# Fitting a minibinder to a polar face of a GntR regulator

Polar surfaces pose an awkward problem for a binder. Their amides, hydroxyls and charges are already well served by water, and any group that gets covered needs a suitable partner in return. The site here, on a GntR family transcriptional regulator from Natribacillus halophilus, was a surface of this kind, mixing asparagine, serine, glutamine and charged residues with a few prolines, tyrosines and a valine.

The target sequence: MLTIDARSTEPIYRQIINQIKEQVARGILKVDDKIPSVRELSSQIVVNPNTVSKAYQELEREGIIVTMRGRGTFINEYIPDEIPTKAIEHVRTQIKQIVLEGYYAGIEKEVMQDWVACYYNQLGGKS

The starting design, a 64-residue minibinder: MIRREDFPSQDAWFNALGFAQFDAVGGAIPKSDEERTEMLRAFAEEQGLTEEEIEAFIAWHFRQ

Computed backbone of the complex, before any changes:
């Protein structure tokens, strides 16, 4: 089930994307699982269907889901033979900023390393 | 016609417009942000929104 925080600074469509991706990474949503239609999900979480539609547009573009006309929307098989260089560089850049902020907040390197390991363990135990 | 005066706020009005627009296109998921913008604009024009209101409606949608 998705949990939407309308008061968050993160747009609702982004929250939907991230939570679906997290459920897939954790194995809660599996390849070929059927997920609600845009209309069904918008009703379940009480969100404008265009917001859900935008989230599904992004998820489909990324290959996380596929819509099969007349049959519904399903979790797609994701087998990355290659990871987009742009996505890797984006992650690296974000980590650089996090480390800089942590340095000035007085966060020790070992603490940050422990956090990274913890969060990877939450995503199905692979690292 | 979904009129601004029938709602307590612009957000409530835009929310209603979004629901109606989604129904008007039969729930079609646009393939790009450009296509989504074109569909939103076309609906807003049919509803009689001014150009300023159209730009605000589109911007509101992408903030959601």
């Amino acid at each position: 089930m998705l949990t939407i925080d309308a008061r968050s600074t993160e747009p609702i469509y982004r929250q939907i994307i991230n939570q679906i991706k997290e459920q897939v990474a954790r194995g809660i949503l599996k390849v070929d699982d059927k997920i609600p239609s845009v209309r069904e999900l918008s009703s379940q979480i009480v969100v404008n269907p265009n917001t859900v539609s935008k989230a599904y547009q992004e998820l489909e573009r990324e290959g996380i889901i596929v819509t099969m006309r007349g049959r519904g929307t399903f979790i797609n098989e994701y087998i990355p033979d290659e990871i987009p260089t742009k996505a890797i560089e984006h992650v690296r850049t974000q980590i650089k900023q996090i480390v800089l902020e942590g340095y000035y907040a007085g966060i020790e390197k070992e603490v940050m390393q422990d956090w990274v390991a913890c969060y990877y363990n939450q995503l199905g135990g692979k690292s | 016609m979904i009129r601004r005066e029938d709602f307590p706020s612009q957000d409530a009005w835009f929310n209603a417009l979004g629901f109606a627009q989604f129904d008007a296109v039969g729930g079609a998921i646009p393939k790009s942000d450009e296509e989504r913008t074109e569909m939103l604009r076309a609906f807003a024009e049919e509803q009689g929104l001014t150009e300023e209101e159209i730009e605000a409606f589109i911007a509101w949608h992408f903030r959601q």

All structures and outcomes here were computed rather than measured, with each change judged by how a prediction model rated the interface. The starting design had no reliably predicted placement on the target. At each step, a script made one or more substitutions in the best design so far, called the baseline.

## The first helix and the C-terminal end

The first step was N15D, in the binder's first helix, and predicted binding was stronger. The design now settled onto the target, with D15 hydrogen bonding to target N48 through both its side chain and its backbone. Aspartate is nearly the same shape as asparagine, but its charged oxygens are stronger hydrogen bond acceptors, which may have suited the amide of N48. D15 became part of the baseline.

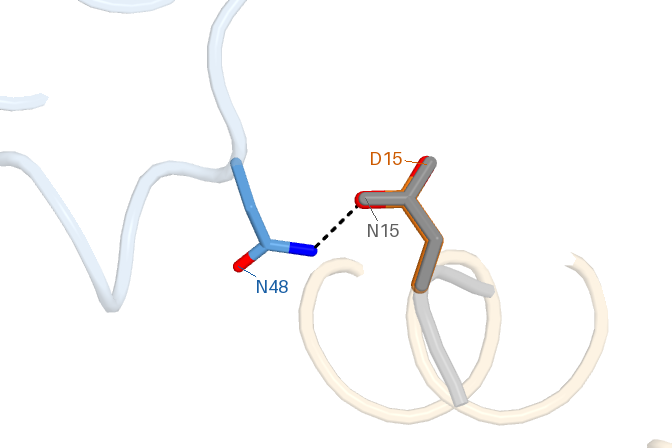
N15D beside target N48, with the old side chain in gray, the new one in orange and target residues in blue. These views use one predicted model apiece and draw its polar contacts as dashes; the text goes by what most predictions agree on, which may be fewer bonds.

Next came Q64D, at the binder's C-terminus, which weakened the modelled interaction. Q64 had formed backbone-to-backbone hydrogen bonds with target I12 and Y13 and rested against T51. D64 instead lay against target P11, while binder H61 picked up contact with target N50. The new contacts apparently did not repay the lost backbone pairing in this setting, so Q64 stayed.

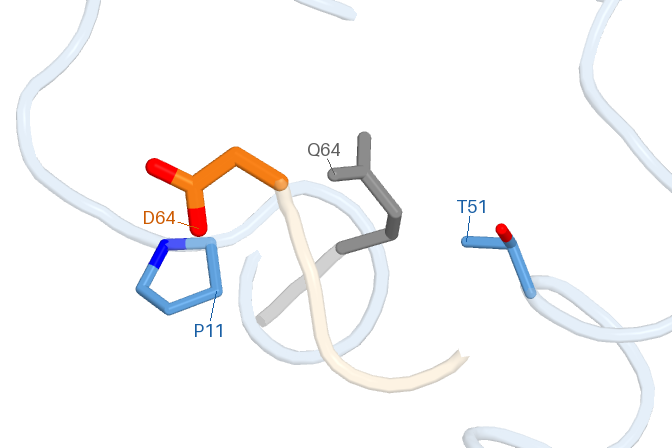
Q64D with target P11 and T51.

D15F made the design a much poorer predicted binder. Where aspartate had hydrogen bonded to target N48, phenylalanine offered a large ring with no polar atoms, and the model could no longer place the binder with confidence. The baseline kept D15.

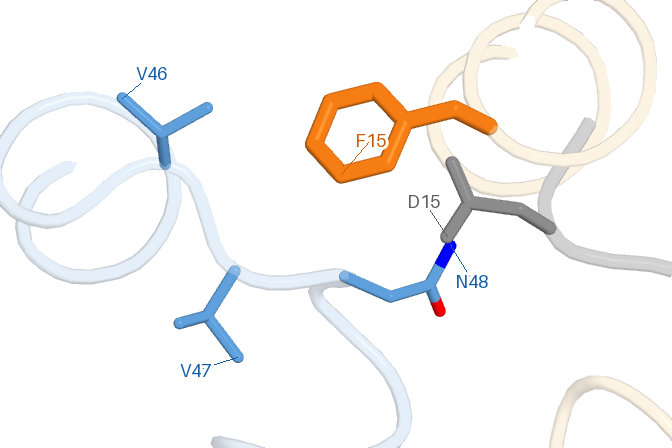
D15F with target V46, V47 and N48.

With D23E, also in the first helix, predicted binding was essentially unchanged. Both acids formed a salt bridge with target R39. A long, flexible arginine can plausibly meet a carboxylate at either distance, so the extra methylene brought no advantage and was not adopted.

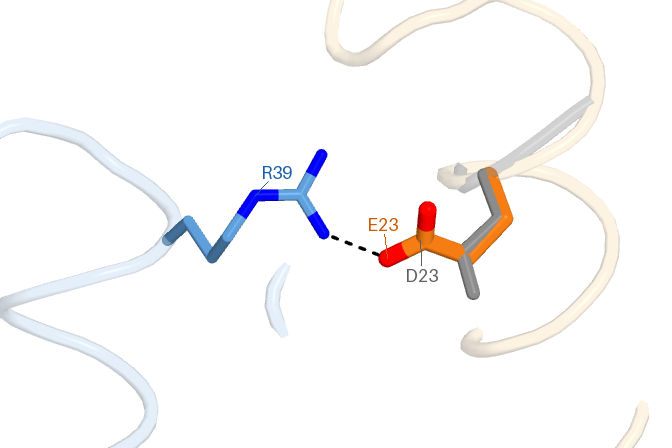
D23E with target R39.

H61Y, in the third helix, gave weaker predicted binding. H61 had only grazed target N48, N50 and K54, yet the tyrosine variant had no dependable binding position. The larger ring may have been hard to accommodate, though such light contacts did not really explain the result. Histidine was retained.

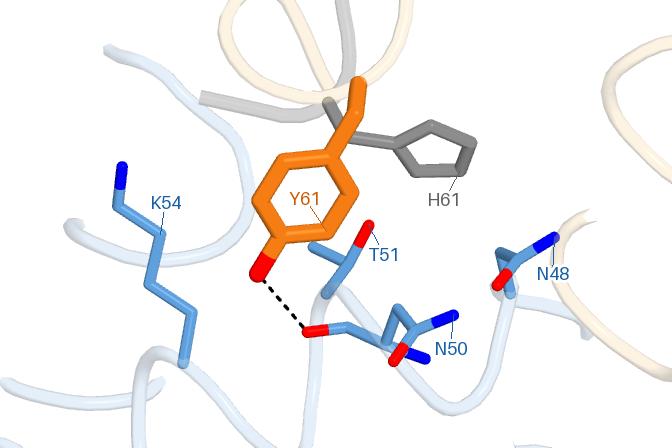
H61Y with target N48, N50, T51 and K54.

The modelled interaction became far weaker with D15V, which was also set aside. The hydrogen bonding to target N48 gave way to an uncertain placement of the whole binder. Valine is much smaller than phenylalanine, so bulk alone was an unlikely explanation for both results. Asparagine had also fared worse than aspartate, suggesting that position 15 favored the carboxylate itself.

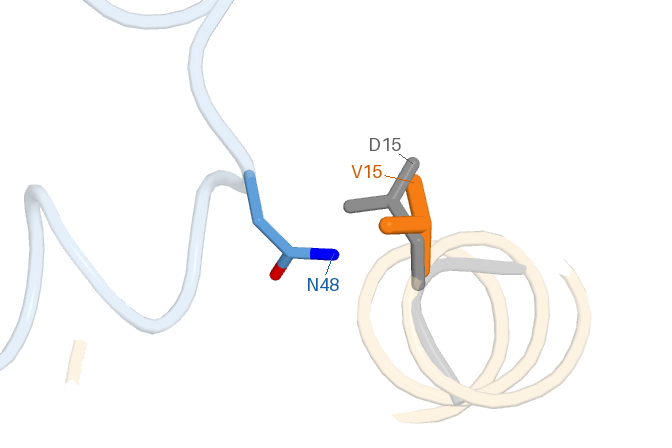
D15V near target N48, with the variant laid onto the earlier design's pose.

## Around target N50 and its helix

G18S, about one helical turn from binder position 15, made predicted binding much stronger. G18 had reached target N50 only through its backbone. Serine kept that hydrogen bond and added side-chain bonds to target N48 and N50. Elsewhere, binder F22 came to rest against target N50 and S53, and binder R36 gained a hydrogen bond to N50.

A hydroxyl can both donate and accept hydrogen bonds, making it a natural partner for asparagines, and serine takes up little room. Replacing a flexible glycine may also have steadied the helix. S18 joined D15 in the baseline.

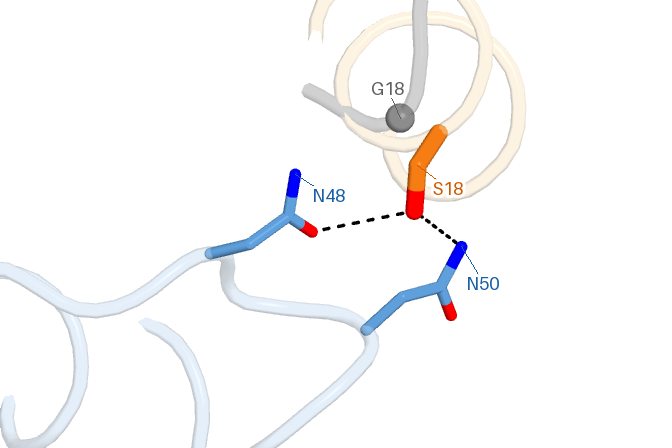
G18S with target N48 and N50.

In the second helix, R36K produced a much poorer predicted binder. R36 had hydrogen bonded to target N50, S53 and Q57, including the backbone of S53, while lying along S53 and K54. With lysine, no trustworthy arrangement of the complex emerged. Since the positive charge was preserved, the likely loss was arginine's broad, flat guanidinium group, which can donate hydrogen bonds in several directions at once.

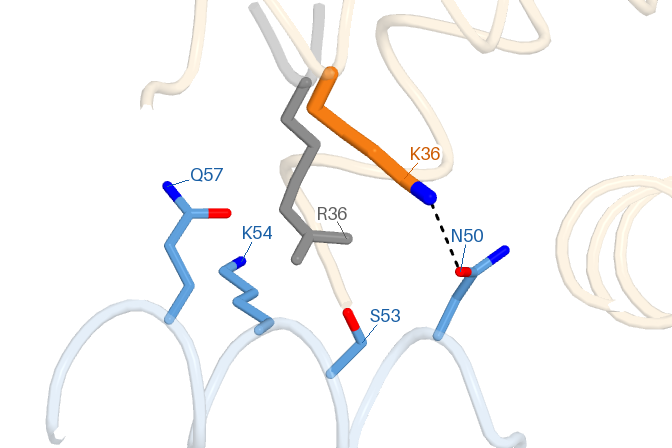
R36K with target N50, S53, K54 and Q57.

R36M likewise weakened predicted binding sharply. Methionine leaned against target N50 but made none of arginine's hydrogen bonds, and binder F22 lost its contact with target S53. A long nonpolar chain seemed a poor replacement among these polar neighbors. R36 remained in the baseline after both steps.

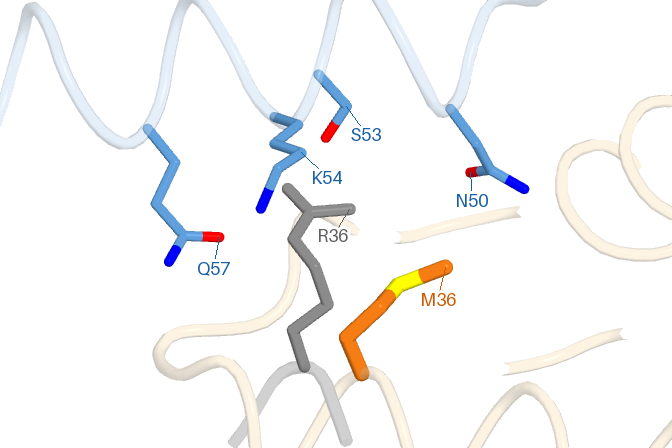
R36M with target N50, S53, K54 and Q57.

## Target R39 and the binder's connecting loop

The next step combined D23M with I29R, and the modelled interaction was far weaker. Binder D23 had been paired with target R39, while I29, in the loop between the first two helices, had nestled against target V38, Y56 and Q57. The variant could not be placed reliably. Removing a salt bridge and putting a charge into a largely nonpolar contact were both plausible costs, but this step could not separate them. Neither substitution was kept.

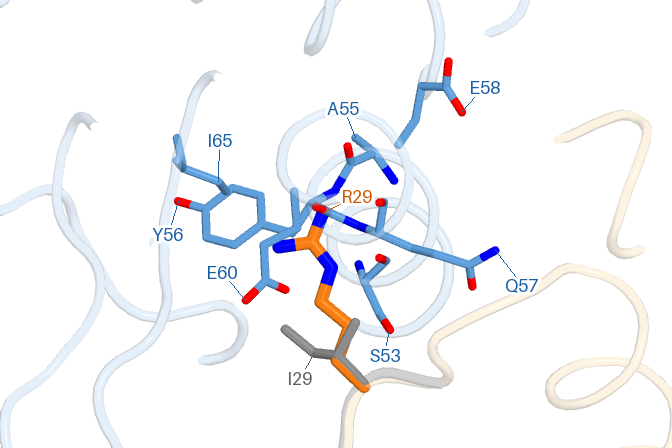
I29R among target S53, Y56, Q57, E60 and their neighbors, with the variant laid onto the earlier design's pose.

A28V, in the same loop, left predicted binding about where it was. Alanine had just brushed target S53, and valine did the same. The position tolerated a little more bulk without gaining any packing from it, and A28 stayed.

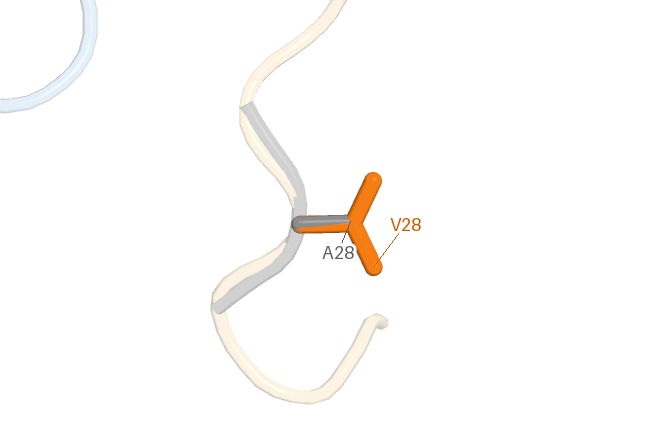
A28V, with no target residue close enough to be drawn.

## Target P49 and the N-terminal region

F19E and Q64D were introduced together, and the result was a better predicted binder. In the first helix, F19 had sat against target N48 and P49, whereas E19 touched only P49. At the C-terminus, Q64's backbone bonds to target I12 and Y13 were replaced by D64 resting on P11 and hydrogen bonding to Y13. Binder F22 also lost its packing against target S53, and binder H61 and F62 lost theirs against K54.

The contacts did not readily explain the gain. Q64D alone had weakened predicted binding, but that was before S18 arrived, and it had made no hydrogen bond to Y13 then. F19E was never tried alone. The credit therefore belonged to the pair, and both entered the baseline.

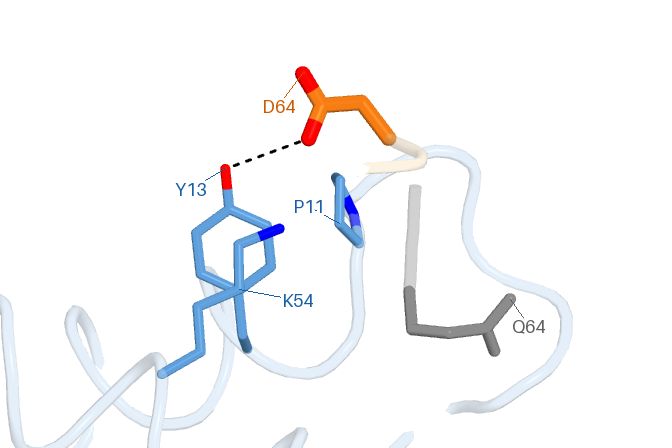
Q64D with target P11, Y13 and K54, with the old binder laid onto the new pose.

## The second helix and the loop leading into it

E45R made no appreciable difference to the modelled interaction. Neither glutamate nor arginine at this second-helix position kept up contact with the target, which probably explained why even a charge reversal passed unnoticed. The baseline retained E45.

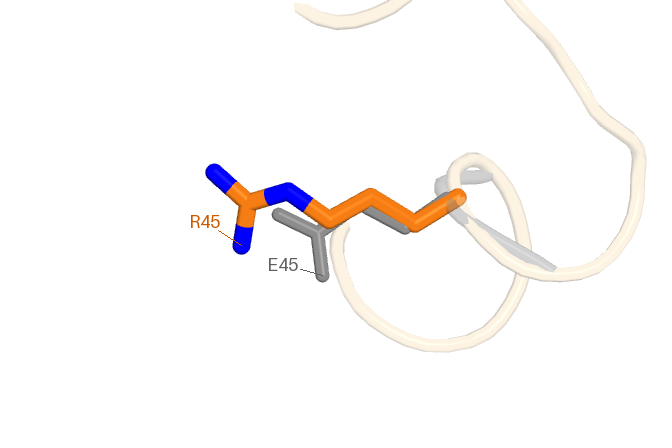
E45R, with no target residue close enough to be drawn.

Predicted binding was much weaker with A28R. Alanine's only contact had been a light one with target S53, yet arginine left the binder's placement unresolved. As valine had been tolerated, a long, charged side chain may have disturbed the loop or its approach to the target, although the contacts gave no direct explanation. The substitution was dropped.

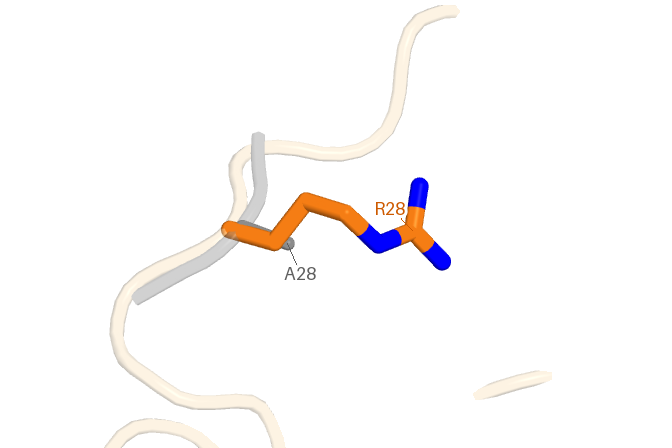
A28R laid onto the earlier design's pose, with no target residue close enough to be drawn.

G27Q and P30H, made together, yielded a far poorer predicted binder. Binder G27 had skimmed target R39, and P30 had skimmed S53 and Q57. After the change, the model found no convincing complex. Glycine permits unusual backbone angles and proline restricts them, so either could have shaped the loop that presented I29. Their separate effects remained unknown, and both original residues stayed.

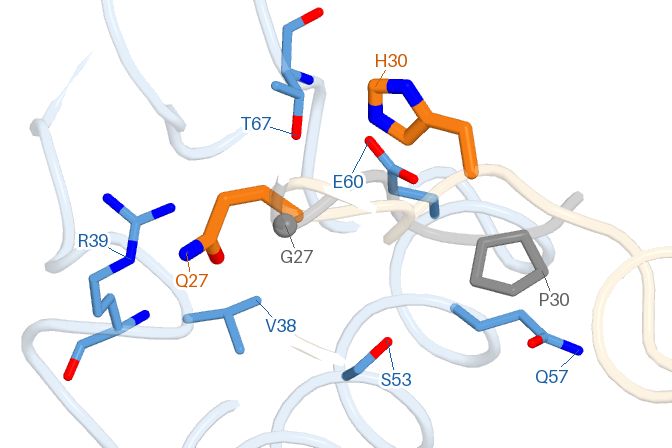
G27Q and P30H with target V38, R39, S53, Q57, E60 and T67, with the variant laid onto the earlier design's pose.

With R36Q, the modelled interaction weakened greatly. Arginine's hydrogen bonds to target N50, S53 and Q57 disappeared, along with its packing, leaving glutamine in faint contact with N50. Glutamine can donate hydrogen bonds, but it is shorter and uncharged. Taken with lysine and methionine, it suggested that the position needed arginine's combination of reach and a wide, hydrogen-donating tip. R36 was kept.

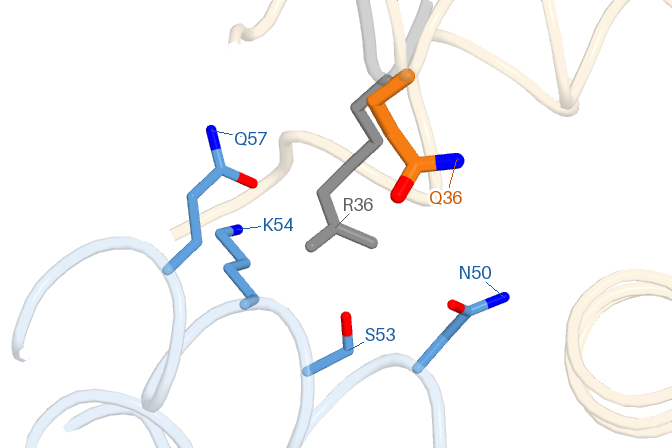
R36Q with target N50, S53, K54 and Q57.

## What this surface asks of a binder

The best design overall carried N15D, G18S, F19E and Q64D. It was a far better predicted binder than the starting design, and its interface was modelled with confidence.

Its sequence: MIRREDFPSQDAWFDALSEAQFDAVGGAIPKSDEERTEMLRAFAEEQGLTEEEIEAFIAWHFRD

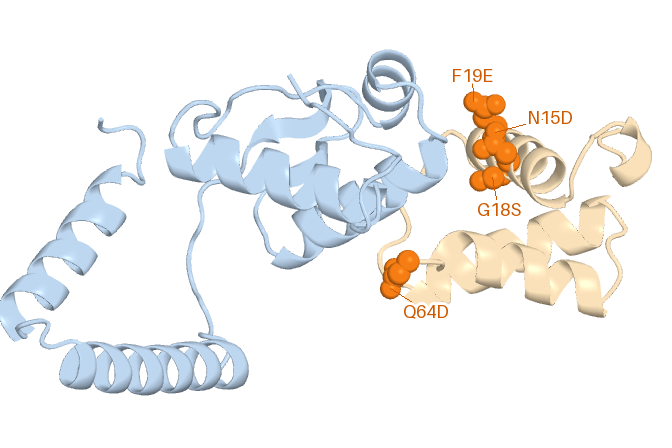
The whole final complex, with the target in pale blue, the binder in pale orange and the side chains that differ from the start as orange spheres.

The predictions favored precise polar partners for target N48 and N50. On the binder, that meant aspartate at 15 for N48, a small hydroxyl at 18 to reach both asparagines, and arginine at 36 to span N50, S53 and Q57. Binder Q21 and D33 added hydrogen bonds to target N50 and Q57, respectively, though neither was varied.

Beside this network, the modelled interface used nonpolar side chains: binder F22 against target V38, R39 and P49, and binder I29 against V38, Y56 and Q57. Neither was tested alone. Binder H61 lay against target N50, with a backbone hydrogen bond to K54. The E19 and D64 pair was favored as a unit, meeting target P49 on one side and P11 and Y13 on the other. Either acid served at binder position 23 when it was tested, although the salt bridge to R39 was not among the final design's main contacts.

The predictions argued against nonpolar residues at binder position 15, lysine, methionine or glutamine at 36, tyrosine at 61 and arginine at 28. They also disfavored the pairs D23M with I29R and G27Q with P30H. Light contact with the target did not make a position safe to change, so the cautious choice was to keep the connecting loop intact around I29 and preserve the hydrogen bonds made by D15, S18 and R36.